Nanobody variants against a MOSC domain-containing protein

The target is a MOSC domain-containing protein from Hyphomicrobiales, or possibly one domain of it: MIEITIFPMRSLPDGSATIAERPIDPEFWDVLVQDDNGELLDEKEDLETYGAAEAAVGLFLLKYPDASVDYH

The site spans strands and loops, with many acidic residues (including D30, E43, E45, D46 and E48), a hydrophobic patch (F7, M9, I19, L32) and a turn around P13 and D14.

The binder is a nanobody, numbered sequentially, that starts as: QVQLVETGGGLVQPGGSLRLSCTASGFSVYRRNAHWVRQAPGKGLEWLSSIGGSNGRTSYADSVKGRFTISRDNAKNTLYLQMNSLQPDDTAVYFCARDGFPYGGGGRIYWGQGTQVTVSS

Folding the sequences together gives this model.
């Protein structure tokens, strides 16, 4: 099964980025499309708003109509 | 689809200068750590410089410190490498790279296709 996942993201003090775990507010969003083996099929990174992430999911569903959607 | 494209390479005389550019499309050059790396003929990859995503901190290999300057223009989504006092030993293919998503099977790095820099009389 193909899975589309929205990852909330945040910056770390060393300049890198990581997943924003509750209760930390996200700063930006990544959307990944992965197969059953976890292989990356498609992606959009550095989305500035949750709405942009939702729009990216919508476009990916056109390309991968049987995909499931998961919010991390 | 995401892409990094290097430009600005070419032939230059010893002591000369070049500025390399690396334009990102499909993702940002400034949300993650970004890097310049080179490969001289018959050699392995040599890390040259990095700029921190959120913090903008720069670092340099000893071989280029004082001669090379990494910078970026976030509005243009472009990373730069200013190279001064070039010597024949700086002849290489120069790559930009950017750290990818941090989860799943070890960090991914996105690479450009590289641009040739040749320092010769």
């Amino acid at each position: 099964m193909i899975e589309i996942t929205i990852f909330p993201m945040r910056s770390l003090p060393d300049g890198s980025a990581t997943i924003a775990e509750r209760p930390i507010d996200p700063e930006f969003w990544d959307v990944l499309v992965q197969d059953d083996n976890g292989e990356l099929l498609d992606e959009k990174e550095d989305l500035e708003t949750y709405g942009a992430a939702e729009a990216a999911v919508g476009l990916f569903l056109l390309k991968y109509p049987d995909a499931s959607v998961d919010y991390h | 689809q995401v892409q990094l494209v290097e430009t600005g390479g070419g032939l230059v005389q010893p002591g000369g200068s070049l500025r390399l550019s690396c334009t990102a499309s499909g993702f940002s050059v400034y949300r993650r750590n970004a890097h310049w790396v080179r490969q001289a003929p018959g050699k392995g990859l040599e890390w040259l410089s990095s700029i921190g995503g959120s913090n903008g901190r720069t670092s340099y290999a000893d071989s280029v410190k004082g001669r090379f300057t990494i910078s970026r223009d976030n509005a243009k989504n472009t990373l730069y490498l200013q190279m001064n006092s070039l010597q024949p030993d700086d002849t290489a293919v120069y790559f930009c790279a950017r750290d990818g998503f941090p989860y799943g099977g070890g960090g991914r790095i996105y690479w450009g296709q590289g641009t040739q820099v040749t320092v010769s009389s």

All effects on binding, like the structures, are a model's predictions, untested by experiment. Each mutant is built on and compared with the baseline, the best design so far. Residues below are the binder's unless marked as the target's.

1. What does G26->S + F101->H do, when G26 grazes target E45 and F101 rests on the hydrophobic patch and target D30? It is predicted to strengthen binding and becomes the baseline. S26 hydrogen-bonds to target E43 and E45, while H101 keeps most of the packing and bonds to target D30. Hydrogen-bond donors plausibly suit this acidic surface, though neither replacement is isolated.

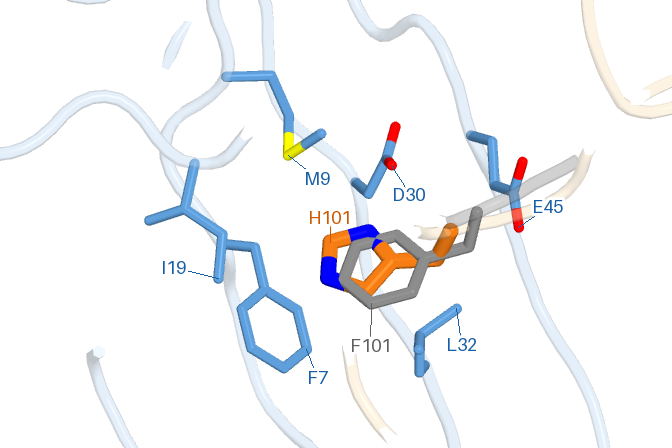
F101->H near target F7, M9 and D30, with the old side chain gray, the new orange and target residues blue. These views use one predicted model apiece and draw its polar contacts as dashes; a bond that most other predictions lack is treated as absent in the text.

2. Can A34->T + R57->I matter, when neither original residue steadily contacts the target? The mutant outperforms in silico and is carried forward. Neither new residue makes steady contact either, so the cause is unclear, although the binder's N-terminal backbone now bonds to target D42 and E43.

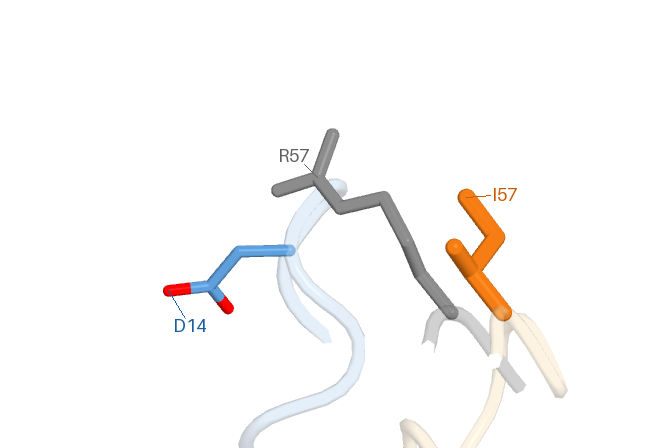
R57->I shown with target D14.

3. R31 forms salt bridges with target E27 and E48, and R32 with target D30, E45 and D46. How does R31->K + R32->K fare? Predicted binding is about level, and the baseline stays. K31 loses its bridges but still lies against target F28 and D46, while K32 keeps its own, suggesting that lysine can supply the charge there.

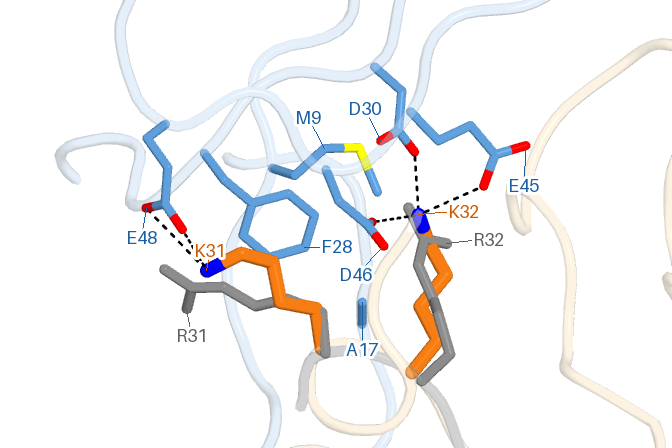
R31->K + R32->K among target F28, D30, D46 and E48.

4. What about R31->N + H101->T, given R31's bridges and a hydrogen bond that now links H101 to target E45? This is a predicted loss. N31 bonds to target D46, and T101 to target D30 beside the hydrophobic patch. Losing R31's charge or the N-terminal bonds may outweigh these contacts.

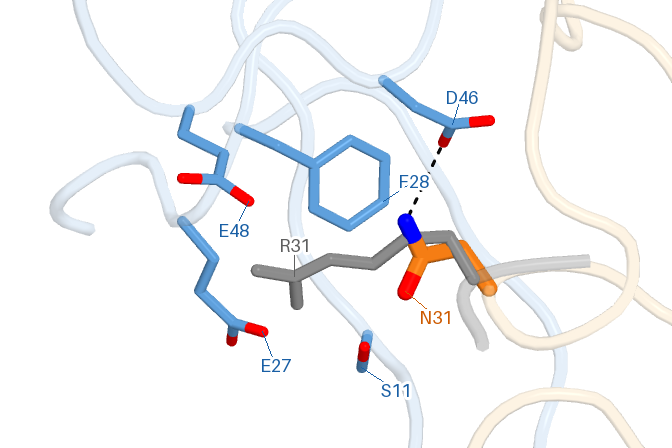
R31->N near target E27, F28, D46 and E48.

5. What happens when R31->H + R32->L replaces both salt-bridging arginines? The mutant is far less likely to bind, by the model, and cannot be placed reliably. Since lysines are tolerated, a likely cause is lost positive charge, particularly with leucine facing clustered carboxylates.

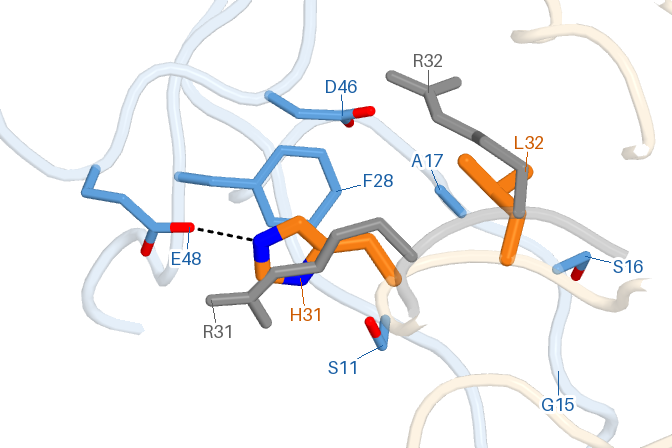
R31->H + R32->L near target A17, F28 and D46.

6. S28 bonds through its backbone to target D46, and N55 reaches the backbone of target P13 and D14. What follows from S28->N + N55->T? Binding is predicted to weaken. N28 preserves its contacts, but T55 merely leans on target G15, perhaps because threonine lacks the amide's reach.

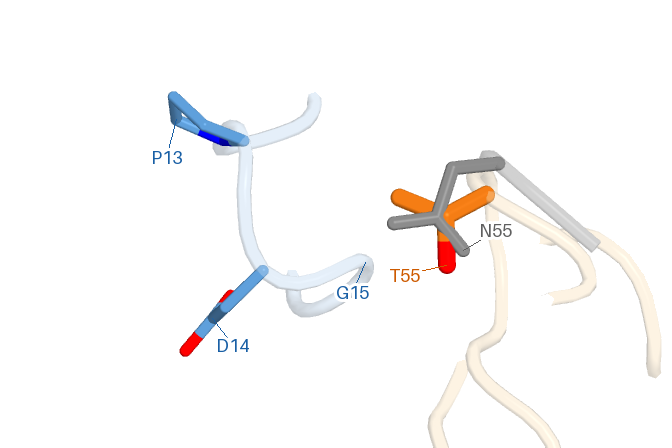
N55->T beside target P13, D14 and G15.

7. How does R32->A + N55->S compare, given R32's bridges and N55's bonds to the target's turn? It brings a large predicted loss. No dependable structure emerges, but alanine cannot form salt bridges and serine may fall short of the turn.

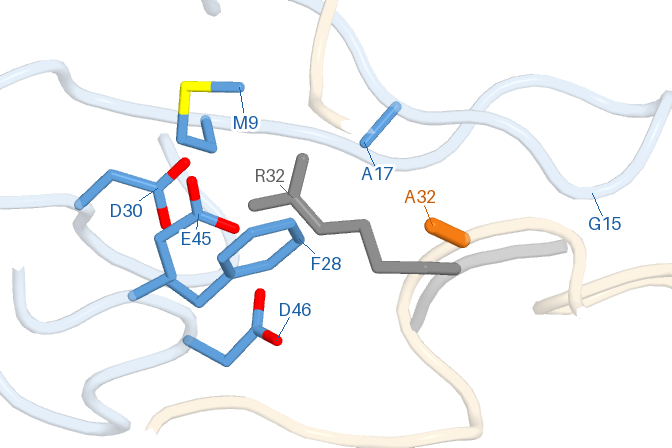
R32->A near target D30, E45 and D46.

8. With R31 bridging target E27 and E48, and P102 against target T18, what does R31->Y + P102->V do? It underperforms in silico. Y31 hydrogen-bonds to target E48, and V102 only brushes target A17 and T18. Lost charge or a looser CDR3 loop could be responsible.

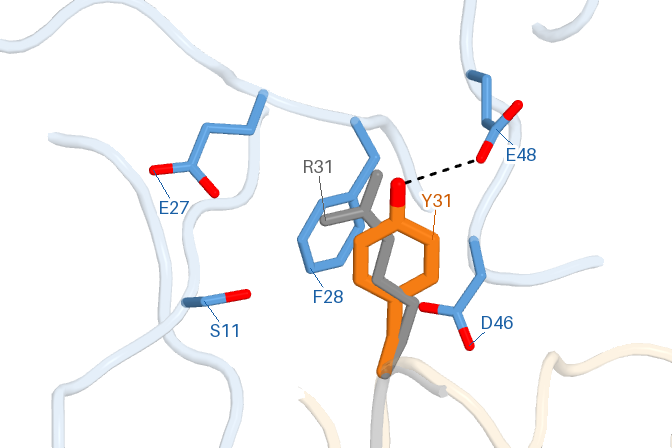
R31->Y near target F28, D46 and E48.

9. Y103 covers the hydrophobic patch and, like R32, engages target D30. What comes of R32->D + Y103->N? The mutant is predicted to bind far more weakly. Its placement is uncertain, but aspartate probably repels the target's acids, and asparagine offers little nonpolar surface.

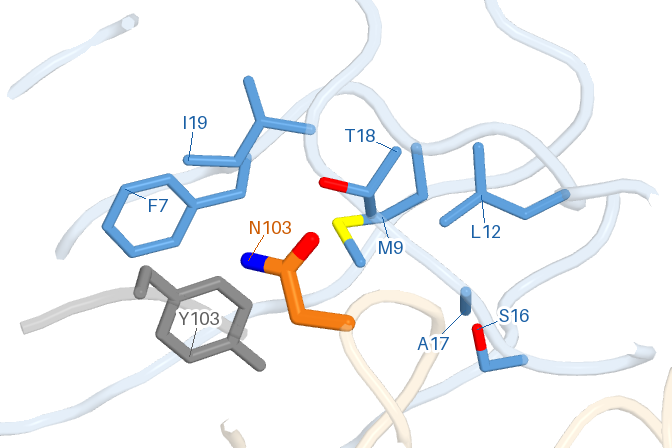
Y103->N laid onto the earlier design's pose, near target F7, M9 and I19.

10. What of R32->K + P102->Q, which alters the acid-bridging arginine and the proline on target T18? Predicted binding weakens sharply, with no trustworthy complex. Because K32 is tolerated in mutant 3, suspicion falls on losing proline, whose ring may hold CDR3 in shape.

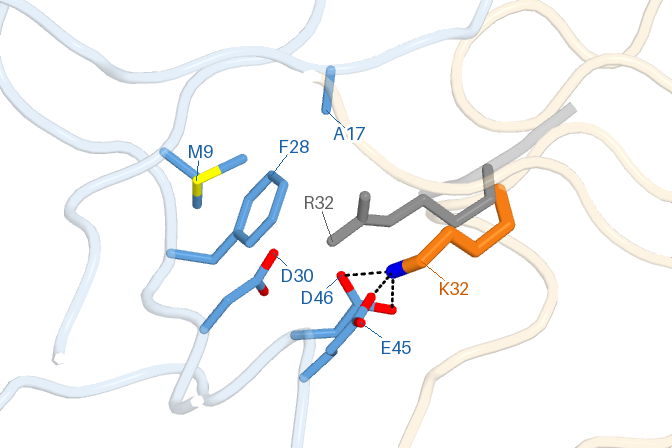
R32->K among target D30, E45 and D46.

11. G53 pairs backbone to backbone with target G15, while R108 has no stable partner. How does G53->T + R108->K perform? It underperforms greatly in silico, and its position is unresolved. A branched side chain may obstruct the close approach that glycine allows.

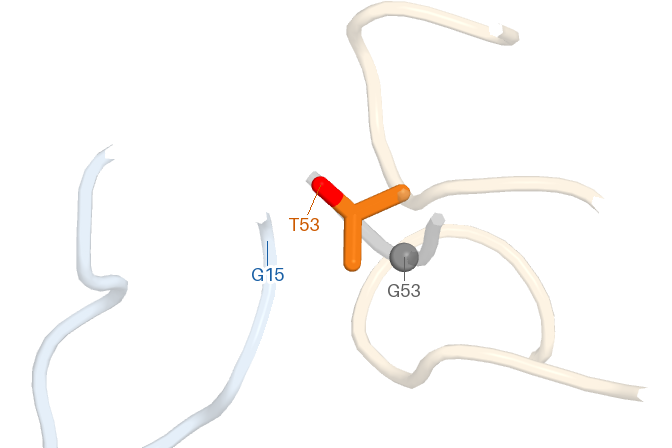
G53->T beside target G15.

12. Does P102->A + R108->E matter, when P102 touches target T18 and R108 is unengaged? By the model, binding becomes much less likely. No reliable structure explains this, though a more flexible loop and added negative charge are both plausible causes.

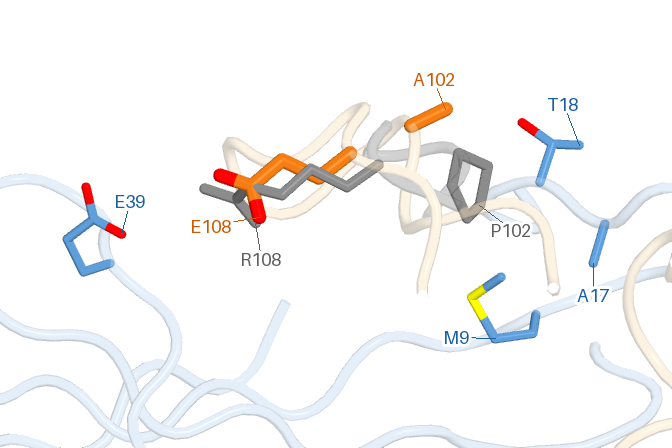
P102->A + R108->E with target A17, T18 and E39.

13. Y110 lies against target E43 and hydrogen-bonds to it. What does P102->A + Y110->L do, again changing the proline at target T18? The predicted loss is large. A102 only skims target A17, L110 has no lasting contact, and the N-terminal bonds disappear. Leucine's lack of a hydroxyl may compound the loss of proline.

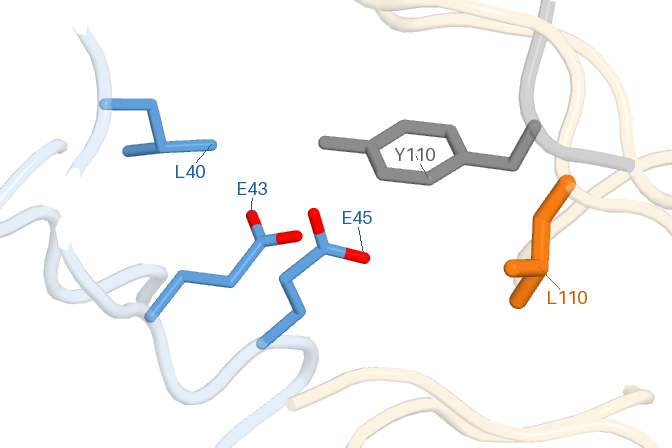
Y110->L near target L40, E43 and E45.

14. And G53->R + Y110->N, at residues bonded to target G15 and E43 respectively? This is predicted to weaken binding severely, leaving no credible arrangement. As with threonine, crowding at position 53 is plausible, and asparagine may not reach as tyrosine does.

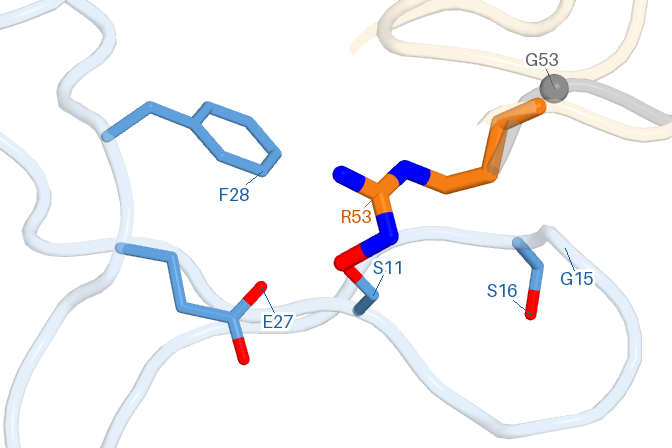
G53->R near target S11, G15 and S16.

15. F27 lightly touches target E45 and D46, and R108 holds nothing steadily. Where does F27->L + R108->Y land? It is predicted to bind more weakly. L27 stays marginal and Y108 unengaged, while Q1 and S26 lose backbone bonds to the target. A shifted CDR1 or reduced positive charge might contribute.

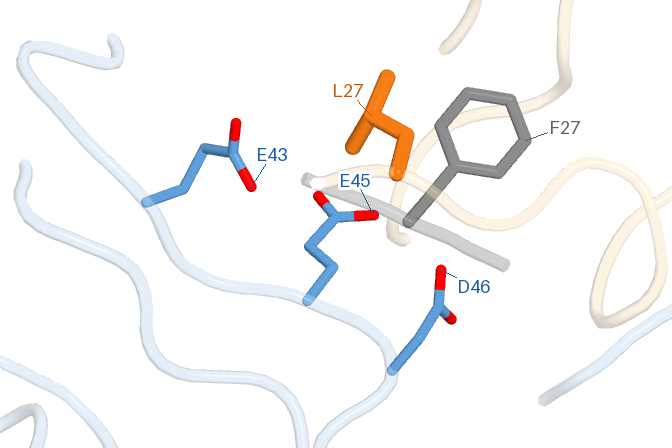
F27->L beside target E43, E45 and D46.

16. What results from S26->R + F27->H, where S26 pairs with the backbone of target E45 and F27 grazes that residue? Predicted binding hardly changes, and the baseline stands. H27 bonds to target E43, but R26 loses the pairing and sits near the like-charged target K44, so the effects may cancel.

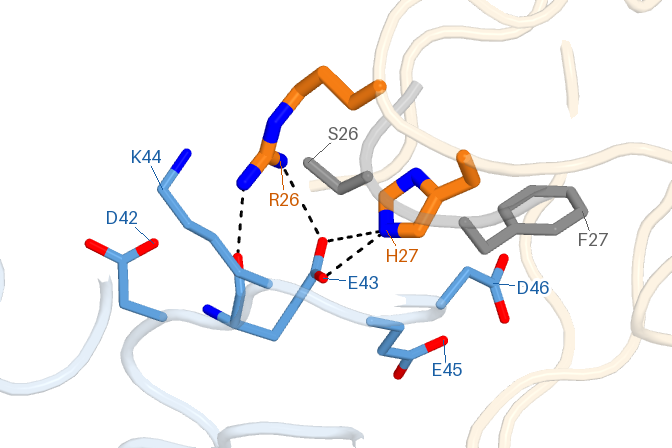
S26->R + F27->H near target E43, K44 and E45.

17. S28 contacts target D46, while Y103 covers the hydrophobic patch and bonds to target D30. What does S28->K + Y103->L yield? A large predicted gain makes it the baseline. K28 keeps serine's contacts, L103 sits on target F7, M9 and I19 with a backbone bond to target Q34, and H101 takes up target D30. Added positive charge and a better-seated CDR3 may both help, but their shares cannot be separated.

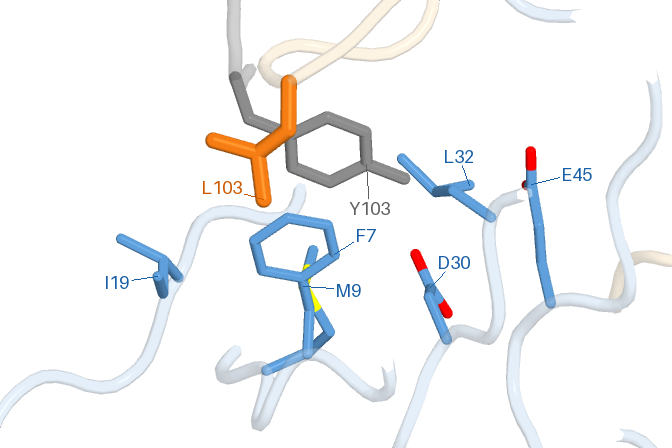
Y103->L near target F7, M9, I19 and D30.

18. S26 and S54 pair with the backbones of target E45 and G15 respectively. How does S26->Q + S54->Q compare? It is less likely to bind, by the model. Q26 keeps its pairing, whereas Q54 trades its own for a bond to target S11, and N33 leaves target S16. The longer side chain may displace CDR2.

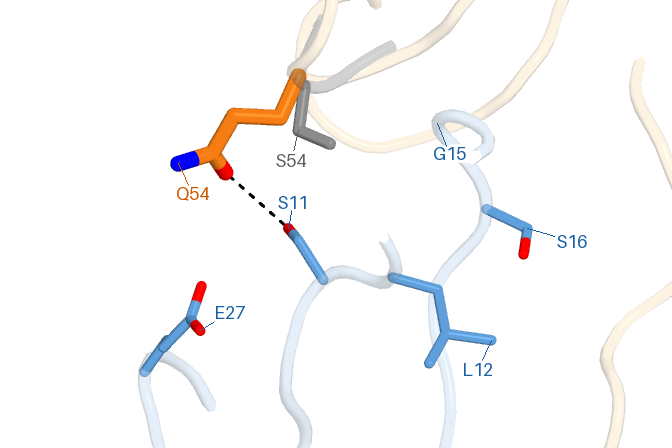
S54->Q near target S11, G15 and S16.

19. With S54 paired to target G15 and R98 bridging target E45, what does S54->R + R98->N do? It underperforms heavily in silico, and the model settles on no clear complex. Bulk at position 54, the missing bridge, or both could be responsible.

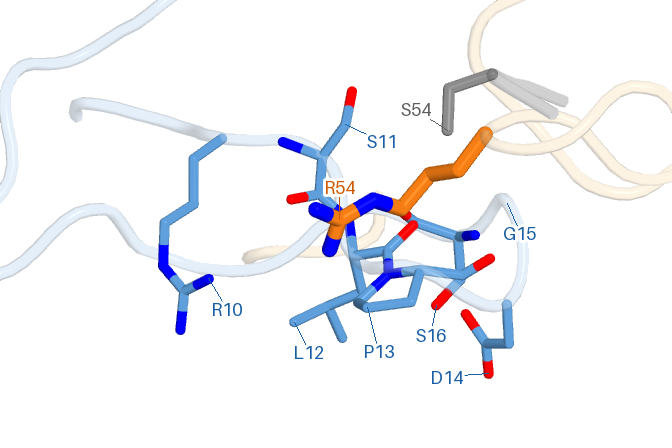
S54->R laid onto the earlier design's pose, near target S11, L12 and G15.

The best design is mutant 17, which carries G26->S + S28->K + A34->T + R57->I + F101->H + Y103->L and is predicted to bind far more tightly than the start: QVQLVETGGGLVQPGGSLRLSCTASSFKVYRRNTHWVRQAPGKGLEWLSSIGGSNGITSYADSVKGRFTISRDNAKNTLYLQMNSLQPDDTAVYFCARDGHPLGGGGRIYWGQGTQVTVSS

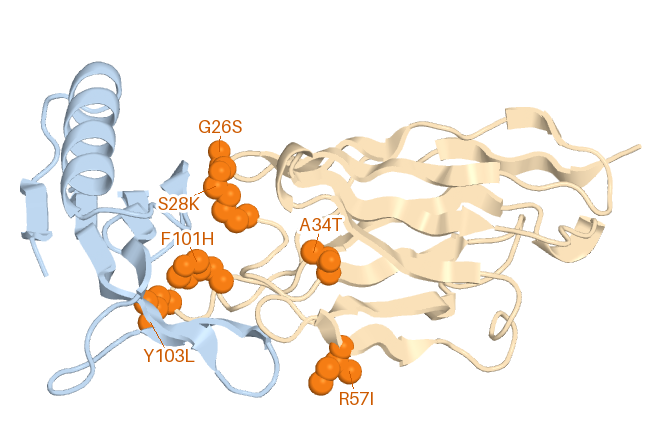
The final complex, with the target pale blue, the binder pale orange and side chains that differ from the start as orange spheres.

The predictions favor positive charge facing the target's acids: arginine or lysine at binder position 32 for target D30, E45 and D46, supported by a basic residue at 31 and by K28, R98 and R108. In CDR3 they favor leucine at 103 on the hydrophobic patch, with histidine at 101 bonding to target D30. Along the target's turn, they favor small G53 and S54 for backbone pairing and the amide of N55 for hydrogen bonds.

They disfavor neutral or acidic residues at 32, bulk at 53 or 54, and replacing P102 or Y110, even though those two lack steady contacts in the final complex. Because every mutant combines two replacements, each single-position preference remains an inference.